The binder covers a largely helical surface of the glycerol uptake operon antiterminator regulatory protein from Bacillales. Target P26, R27, H28, I29 and E30 form the center of this patch, flanked on one side by G50, V51, G54, Y55 and V58 and on the other by Y169.

Target sequence: MNDVMTRQHFFKGLAKHKRIASIKDPRHIEIALKHRNELSGVFLLMGHIGVAKGYVNVFREHGLPVFMHLEKIGGLSTDHYGLDYLAKSIRPVGIISTKTSVIKTAKKMGLLTVQRFFLVDSEGLENIAKSLSQAEPDIIELMPARIPDVIRRVKGFTEVPIITGGLLYEHSHAQECLDQGATAISASCPDLWRRKII

The binder is a 122-residue nanobody, numbered sequentially rather than by an antibody scheme.

Starting sequence: QVQLQESGGGLVQPGGSLRLSCSASGSISSFSLVGWYRQALGKQRELVANIFRMGVAVYIDSVKGRFTISRDNAKNMVYLQMNSLKPEDTAVYFCNAARLEGWSSRDGADYWGQGTQVTVSS

The predicted pose of the binder on its target:
Amino acid sequence: MNDVMTRQHFFKGLAKHKRIASIKDPRHIEIALKHRNELSGVFLLMGHIGVAKGYVNVFREHGLPVFMHLEKIGGLSTDHYGLDYLAKSIRPVGIISTKTSVIKTAKKMGLLTVQRFFLVDSEGLENIAKSLSQAEPDIIELMPARIPDVIRRVKGFTEVPIITGGLLYEHSHAQECLDQGATAISASCPDLWRRKII
Amino acid sequence: QVQLQESGGGLVQPGGSLRLSCSASGSISSFSLVGWYRQALGKQRELVANIFRMGVAVYIDSVKGRFTISRDNAKNMVYLQMNSLKPEDTAVYFCNAARLEGWSSRDGADYWGQGTQVTVSS
């Protein structure tokens, strides 16, 4: 699957650095590479099929594991054939999806899986619990990060590691998420790609 | 503001080579990302190659192995060496210099040249 790192090495790095760079703009790639020794990995949230392999290779060559958000990559199908191409040709460490079917298929192909959940109403926790029993993702991503007590509640019914992101711009808010039990945060704000210096 | 001027375009036969140059009116060393885009008639502008300040380059799959991008920060120049040209490479080629250090796109800078025509035909 990933020739550069094992699943065990990824999760160890996740727990150590506790932060993922979410890349929505290629102008941010150099900043992420600059901070590579403080990052657990990268969520690639932009691009198209013709350039995606290039972006993944840049991060891999600098020791940063990459997860690709399938629905954010132009021209890449989300069916079995699209996932097969991603796993064999592009070779990210894993994928991000909101869709249970994509998570299930990606797991069968040996990709690490991040299932993203948006917390939009009071039924959100029950829907998370139900989806987890169906998909069994390797990682949960909770969005937005502005309701950090939900992290503790989700930890109450699953052992799946939790990443949280969305609307994160301040180190204090990121720390609150970690204090509530998130394994890591994900952020598109470059200031959060490094540890706060005292 | 930085102004970008492309040169080196022209007509070439399939299999031929061209070298595009981009001259900046100011320092490009402050731009983390410089590159080349192209727009064929009736199509959207697409990335061809980018090169970061640190020298790392990214290419679209269709040109990898045939095109080489480079930047000379001291001379404020960006180059694109294009070998083994194909009719599909016919387009207007634009130089780009960009940076974004904050989280908001409004904090960034993105400058474009006026373009140079490359035509590959027998």

Its three variable loops, CDR1 to CDR3, all touch the target, as do framework residues I60 and D61. Each variant is built on the current lead and compared with it. Residues belong to the binder unless marked as the target's. All structures and effects come from a prediction model, and real binding may differ.

## A98P/G102H

The predicted effect of A98P/G102H is strongly unfavorable for binding. In the starting CDR3, A98 rests against target R27 and the G102 backbone hydrogen-bonds to target H28. The variant cannot be placed reliably. Proline restricts the backbone and histidine removes glycine's flexibility, so either could distort the loop.

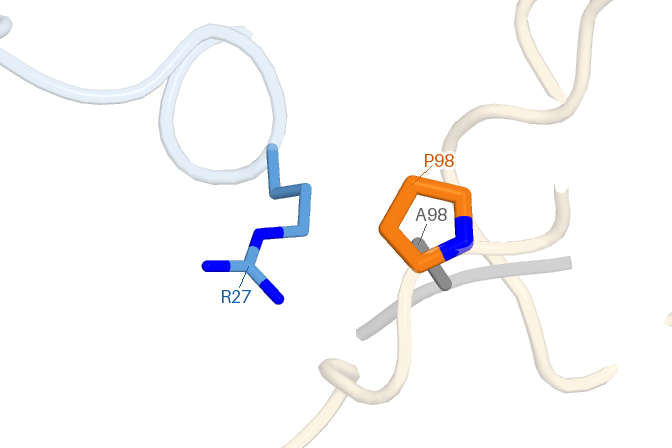
A98P is shown near target R27, with the old side chain gray, the new one orange and target residues blue. Throughout, dashed lines are the polar contacts of just the one model drawn; some don't hold up in repeat predictions, and the text doesn't count them.

## A57W

If A57W is tested, it should come out behind the current lead. Alanine and tryptophan both only graze target V58 from this CDR2 position. W103 gains contact with target P190, but S32 and the R53 backbone lose their links to target E30, and L100 leaves target D25. The bulky ring may shift the binder while adding little contact itself.

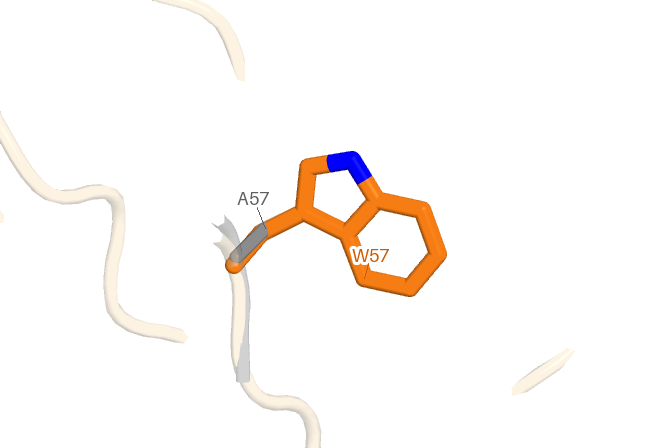
A57W is shown with no target residue close enough to draw.

## V56I

Carrying V56I, the binder is predicted to attach more firmly. In CDR2, valine contacts target V58, while isoleucine, one carbon larger, also reaches target H62. Better coverage of this helix plausibly outweighs the loss of contacts between S32 and target E30 and between M54 and target L33. The variant becomes the current lead.

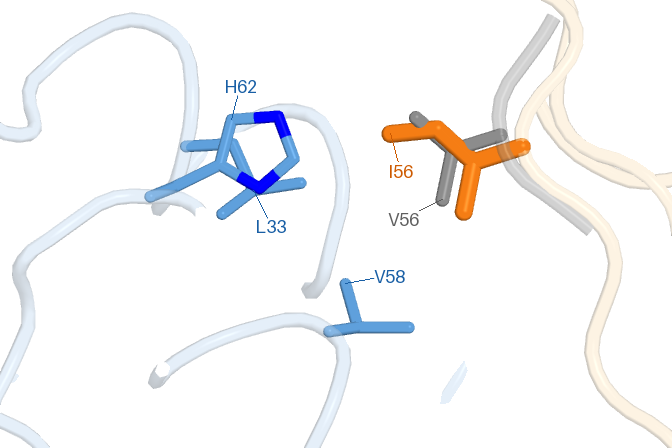
V56I is shown with target L33, V58 and H62.

## M54S/A98Q/W103E/A109Y

The M54S/A98Q/W103E/A109Y variant is expected to bind the target better. In CDR2, S54 keeps the backbone hydrogen bond to target E30 and replaces methionine's packing with a side-chain hydrogen bond. In CDR3, W103 lay against target Y169 and C189, whereas E103 meets target I31 and forms a salt bridge with target K34. Q98 retains contact with target R27, which position 109 still only brushes.

The surrounding contacts also change. The S105 backbone bonds to target H28 in place of G102, and R106 bonds to target Y169. R53 loses its salt bridge with target E30, and L100 its contact with target D25. Polar pairing with the charged helix may explain the gain, though no single mutation can be credited. All four are carried forward.

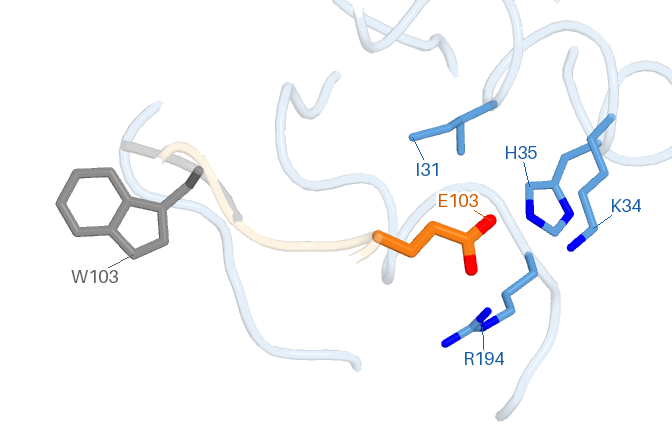
W103E is shown with target I31, K34, H35 and R194, the old binder overlaid on the new pose.

## F52N/R99Q/L100W/G108W

F52N/R99Q/L100W/G108W is dropped, with far weaker predicted binding. In the current lead, F52 of CDR2 covers target I29 and E30. In CDR3, the R99 backbone bonds to target R27, L100 lies against target R27 and H28, and G108 skims target R27. The variant's placement is uncertain. Losing a hydrophobic side chain or crowding in two tryptophans could each be responsible.

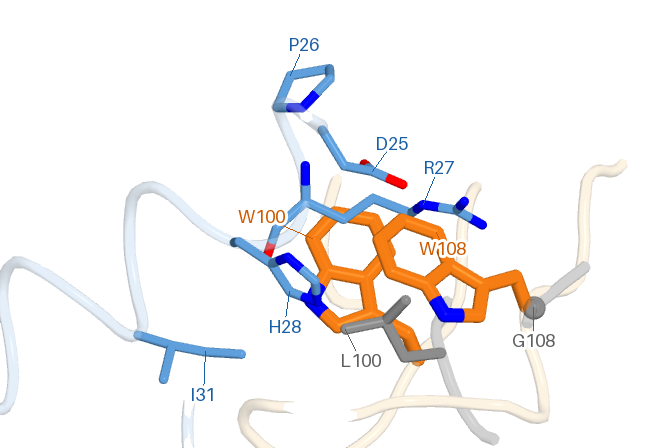
L100W/G108W is overlaid on the earlier pose with target D25, P26, R27, H28 and I31.

## R53S

The computed effect of R53S is about neutral for binding. Arginine at this CDR2 position now makes only marginal contact with target E30, while serine hydrogen-bonds to it. S104 gains a bond to target D191 and R106 loses its bond to target Y169. The positive charge appears dispensable, but the current lead stays.

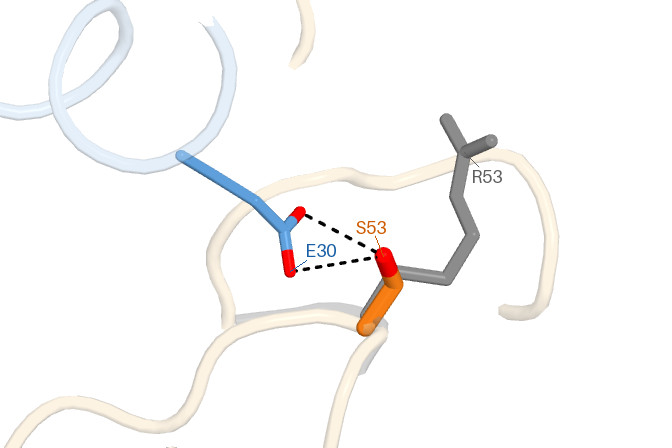
R53S is shown with target E30.

## R99Q

R99Q should come out level with the current lead. The CDR3 backbone bond to target R27 gives way to a glancing contact, and R106 loses its bond to target Y169. Neither bond seems essential, and R99Q alone is unlikely to explain the earlier setback that included it. The mutation is not retained.

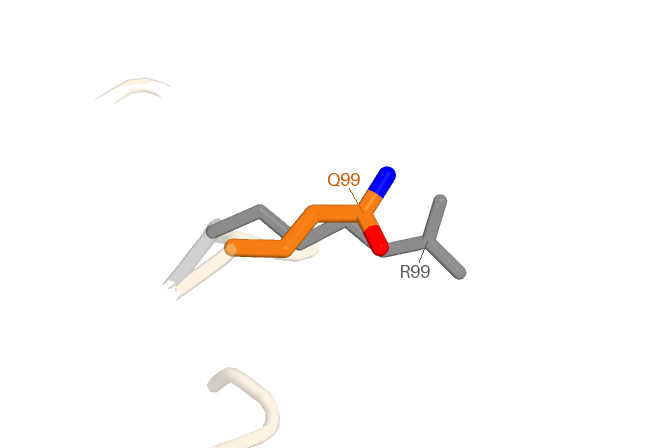
R99Q is shown with no target residue within drawing range.

## F52M

With F52M, the binder is modelled to hold the target more firmly. Methionine contacts target I29 and E30, just as phenylalanine did, and S104 gains a hydrogen bond to target D191. That bond also accompanied the neutral R53S, so the contacts do not fully explain the gain. A flexible hydrophobic chain may fit the helix better than a rigid ring. F52M joins the current lead.

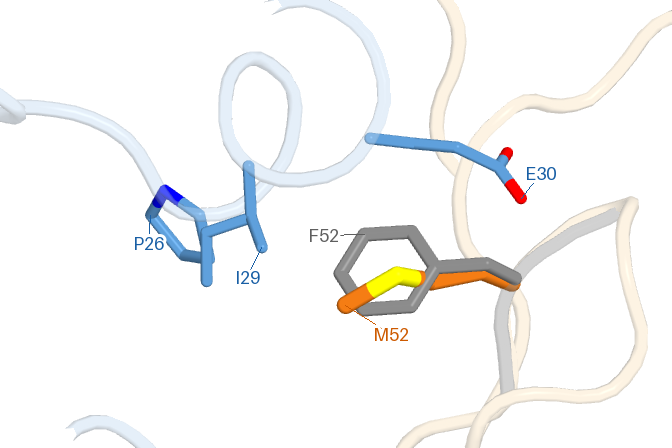
F52M is shown with target P26, I29 and E30.

## R53K/R106L

The R53K/R106L variant is predicted to bind about as well as the current lead. Position 53 bonds to target E30 through its backbone with either side chain. In CDR3, leucine gives up arginine's hydrogen bond and packing with target Y169, leaving only faint contact with target H28, Y169 and S188. This edge of the site appears to contribute little. Neither mutation is adopted here.

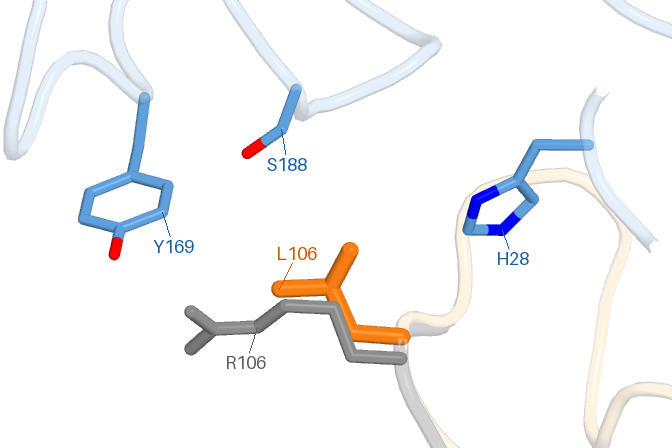
R106L is shown with target H28, Y169 and S188.

## S32E/I56R/A57I/G108Q

S32E/I56R/A57I/G108Q is set aside, as its computed binding is much worse. Of the original residues, only I56 makes substantial contact, with target V58. A57 is at the fringe of that residue, and S32 and G108 are at the fringe of target R27. No dependable binding mode emerges. A charged arginine against target V58 is a plausible cause, but the mutations are not separated.

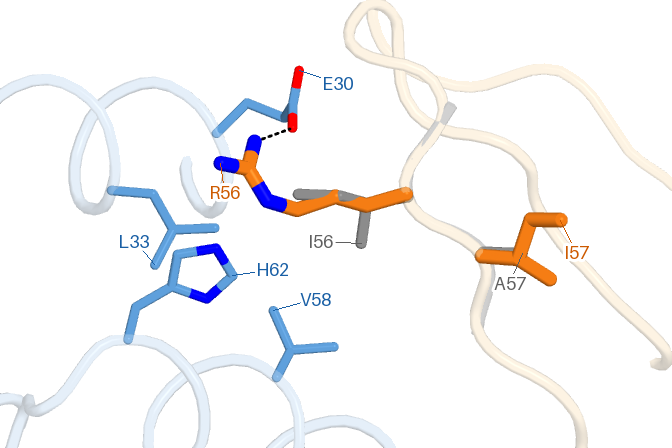
I56R/A57I is shown with target E30, L33, V58 and H62.

## L33F/S54G

The modelled effect of L33F/S54G is highly unfavorable. L33 of CDR1 sits against target P26 and R27, and S54 bonds to target E30 through both backbone and side chain. The model does not settle on a position for the variant. Phenylalanine may be too large for the leucine site, and glycine removes the hydroxyl that pairs with the carboxylate.

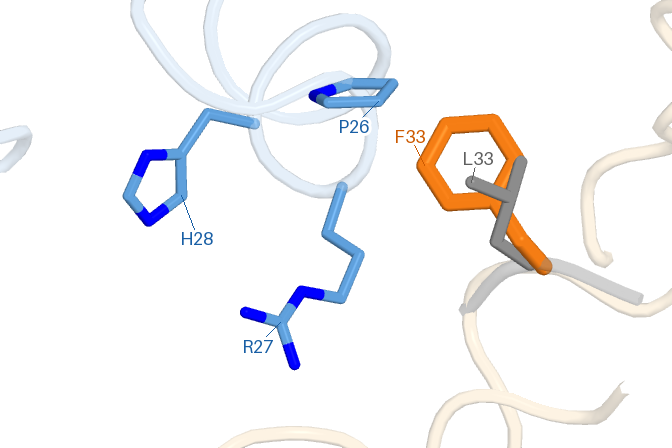
L33F is overlaid on the earlier pose with target P26, R27 and H28.

## R53S alongside M52

Tested on a lead that now contains M52, R53S should again finish level. A serine side-chain bond to target E30 replaces the backbone bond made by arginine. The exchange appears even, and the current lead is unchanged.

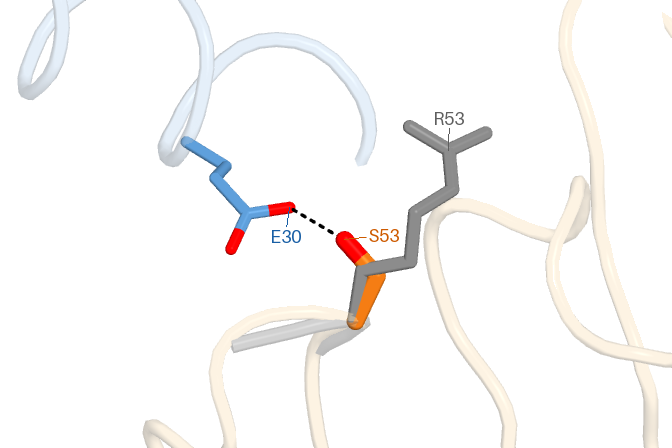
The R53S mutation is shown beside target E30.

## S32N/R53K

Carrying S32N/R53K, the binder is expected to attach more tightly. In CDR1, asparagine lies against target R27, which serine scarcely reached, and K53 preserves the backbone bond to target E30. I56 regains contact with target H62, while R99 loses its backbone bond to target R27. Since R53K appeared in a neutral variant, S32N is the likelier contributor, although it is not tested alone. Both are carried forward.

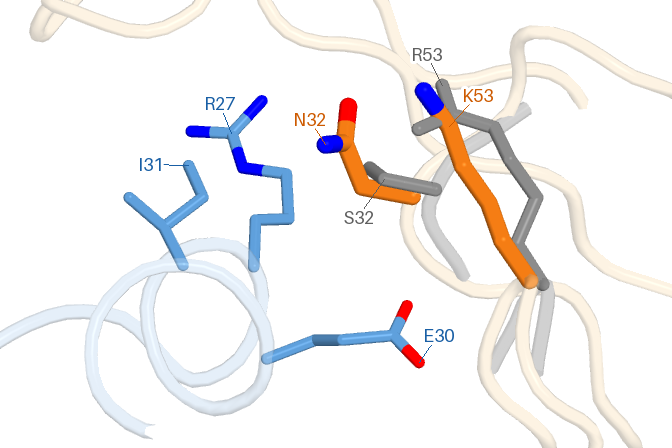
S32N/R53K is shown with target R27, E30 and I31.

## M52N

The M52N variant is predicted to bind far worse. Methionine covers target I29 and E30, and with asparagine the complex has no well-defined arrangement. A short polar amide probably cannot replace the hydrophobic contact that methionine and phenylalanine both supply. Asparagine here may also have been enough to undermine the earlier variant containing F52N.

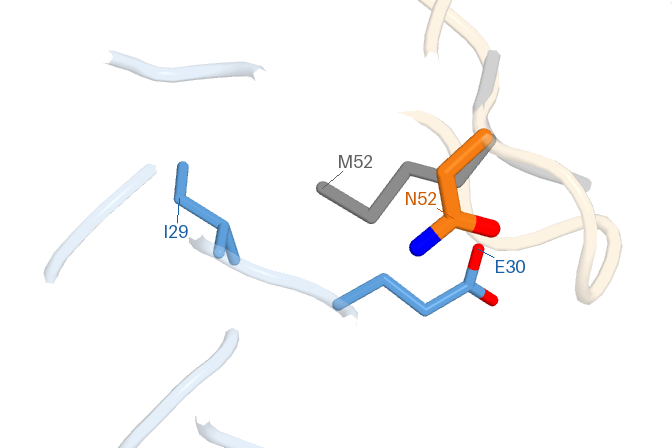
M52N is overlaid on the earlier pose with target I29 and E30.

## N32G/L33P/K53W/Q98I

N32G/L33P/K53W/Q98I is discarded, with a large predicted loss of binding. N32, L33 and Q98 all contact target R27, L33 also meets target P26, and the K53 backbone bonds to target E30. The variant's orientation is unresolved. Changing three neighbors of target R27 at once, one to proline, may dismantle that cluster, though the tryptophan could also contribute.

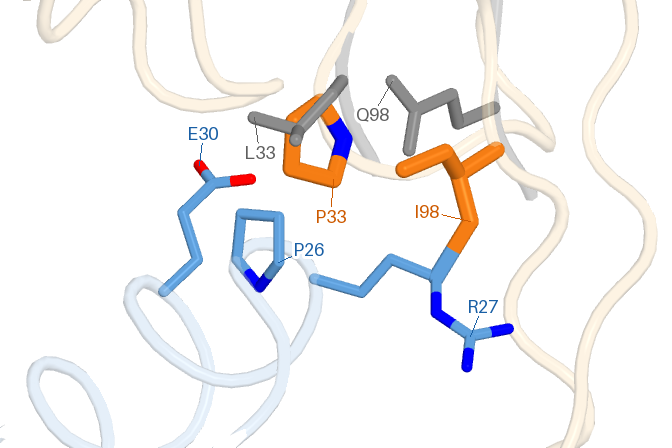
L33P/Q98I is shown with target P26, R27 and E30.

## K53S/S105P

The expected effect of K53S/S105P is unfavorable for binding. S53 swaps a backbone bond to target E30 for a side-chain bond. In CDR3, P105 rests against target D25 and H28 but lacks serine's backbone bond to the latter. The E103 salt bridge with target K34 and the S104 bond to target D191 also disappear. Serine at position 53 was neutral twice, which suggests that proline reshapes the loop. The current lead stands.

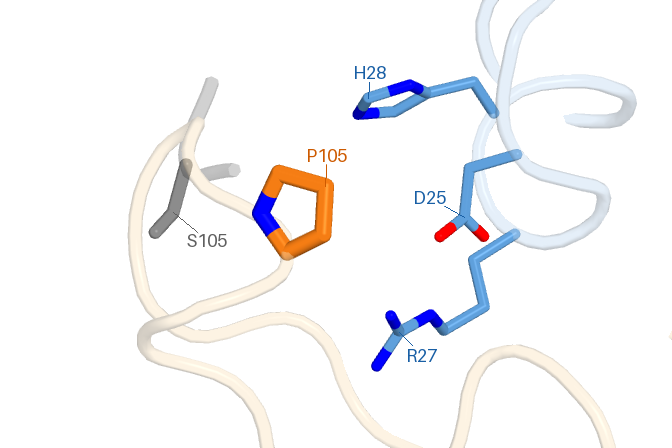
S105P is shown with target D25, R27 and H28, the old binder overlaid on the new pose.

## Final design and target preferences

The best design carries S32N/F52M/R53K/M54S/V56I/A98Q/W103E/A109Y. It is predicted to bind far better than the starting nanobody, with a confidently modelled interface.

Final sequence: QVQLQESGGGLVQPGGSLRLSCSASGSISSFNLVGWYRQALGKQRELVANIMKSGIAVYIDSVKGRFTISRDNAKNMVYLQMNSLKPEDTAVYFCNAQRLEGESSRDGYDYWGQGTQVTVSS

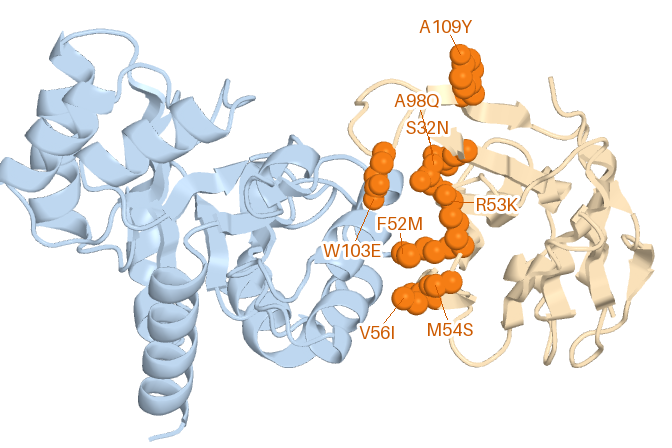
The final complex is shown with the target pale blue, the binder pale orange and side chains that differ from the start as orange spheres.

The predictions favor hydrophobic side chains at two CDR2 positions: methionine at 52, against target I29 and E30, and isoleucine at 56, against target V58 and H62. These preferences are supported by single mutations. Beside them, binder V58 covers target G54 and Y55, I60 meets target V51, and the D61 backbone bonds to target G50, although none of these three is varied.

Evidence for the remaining contacts comes from combined mutations. The favored design surrounds target R27 with N32, L33, Q98 and L100, and offers target E30 a small hydroxyl side chain at 54. In CDR3, acidic E103 pairs with target K34, S104 bonds to target D191, and the S105 backbone bonds to target H28. Positions 53, 99 and 106 appear tolerant of the substitutions tried.

The predictions argue most directly against asparagine at 52 and tryptophan at 57. Less certainly, they disfavor a charge at 56, glycine at 54, aromatic bulk at 33, 100 or 108, and proline at 33, 98 or 105.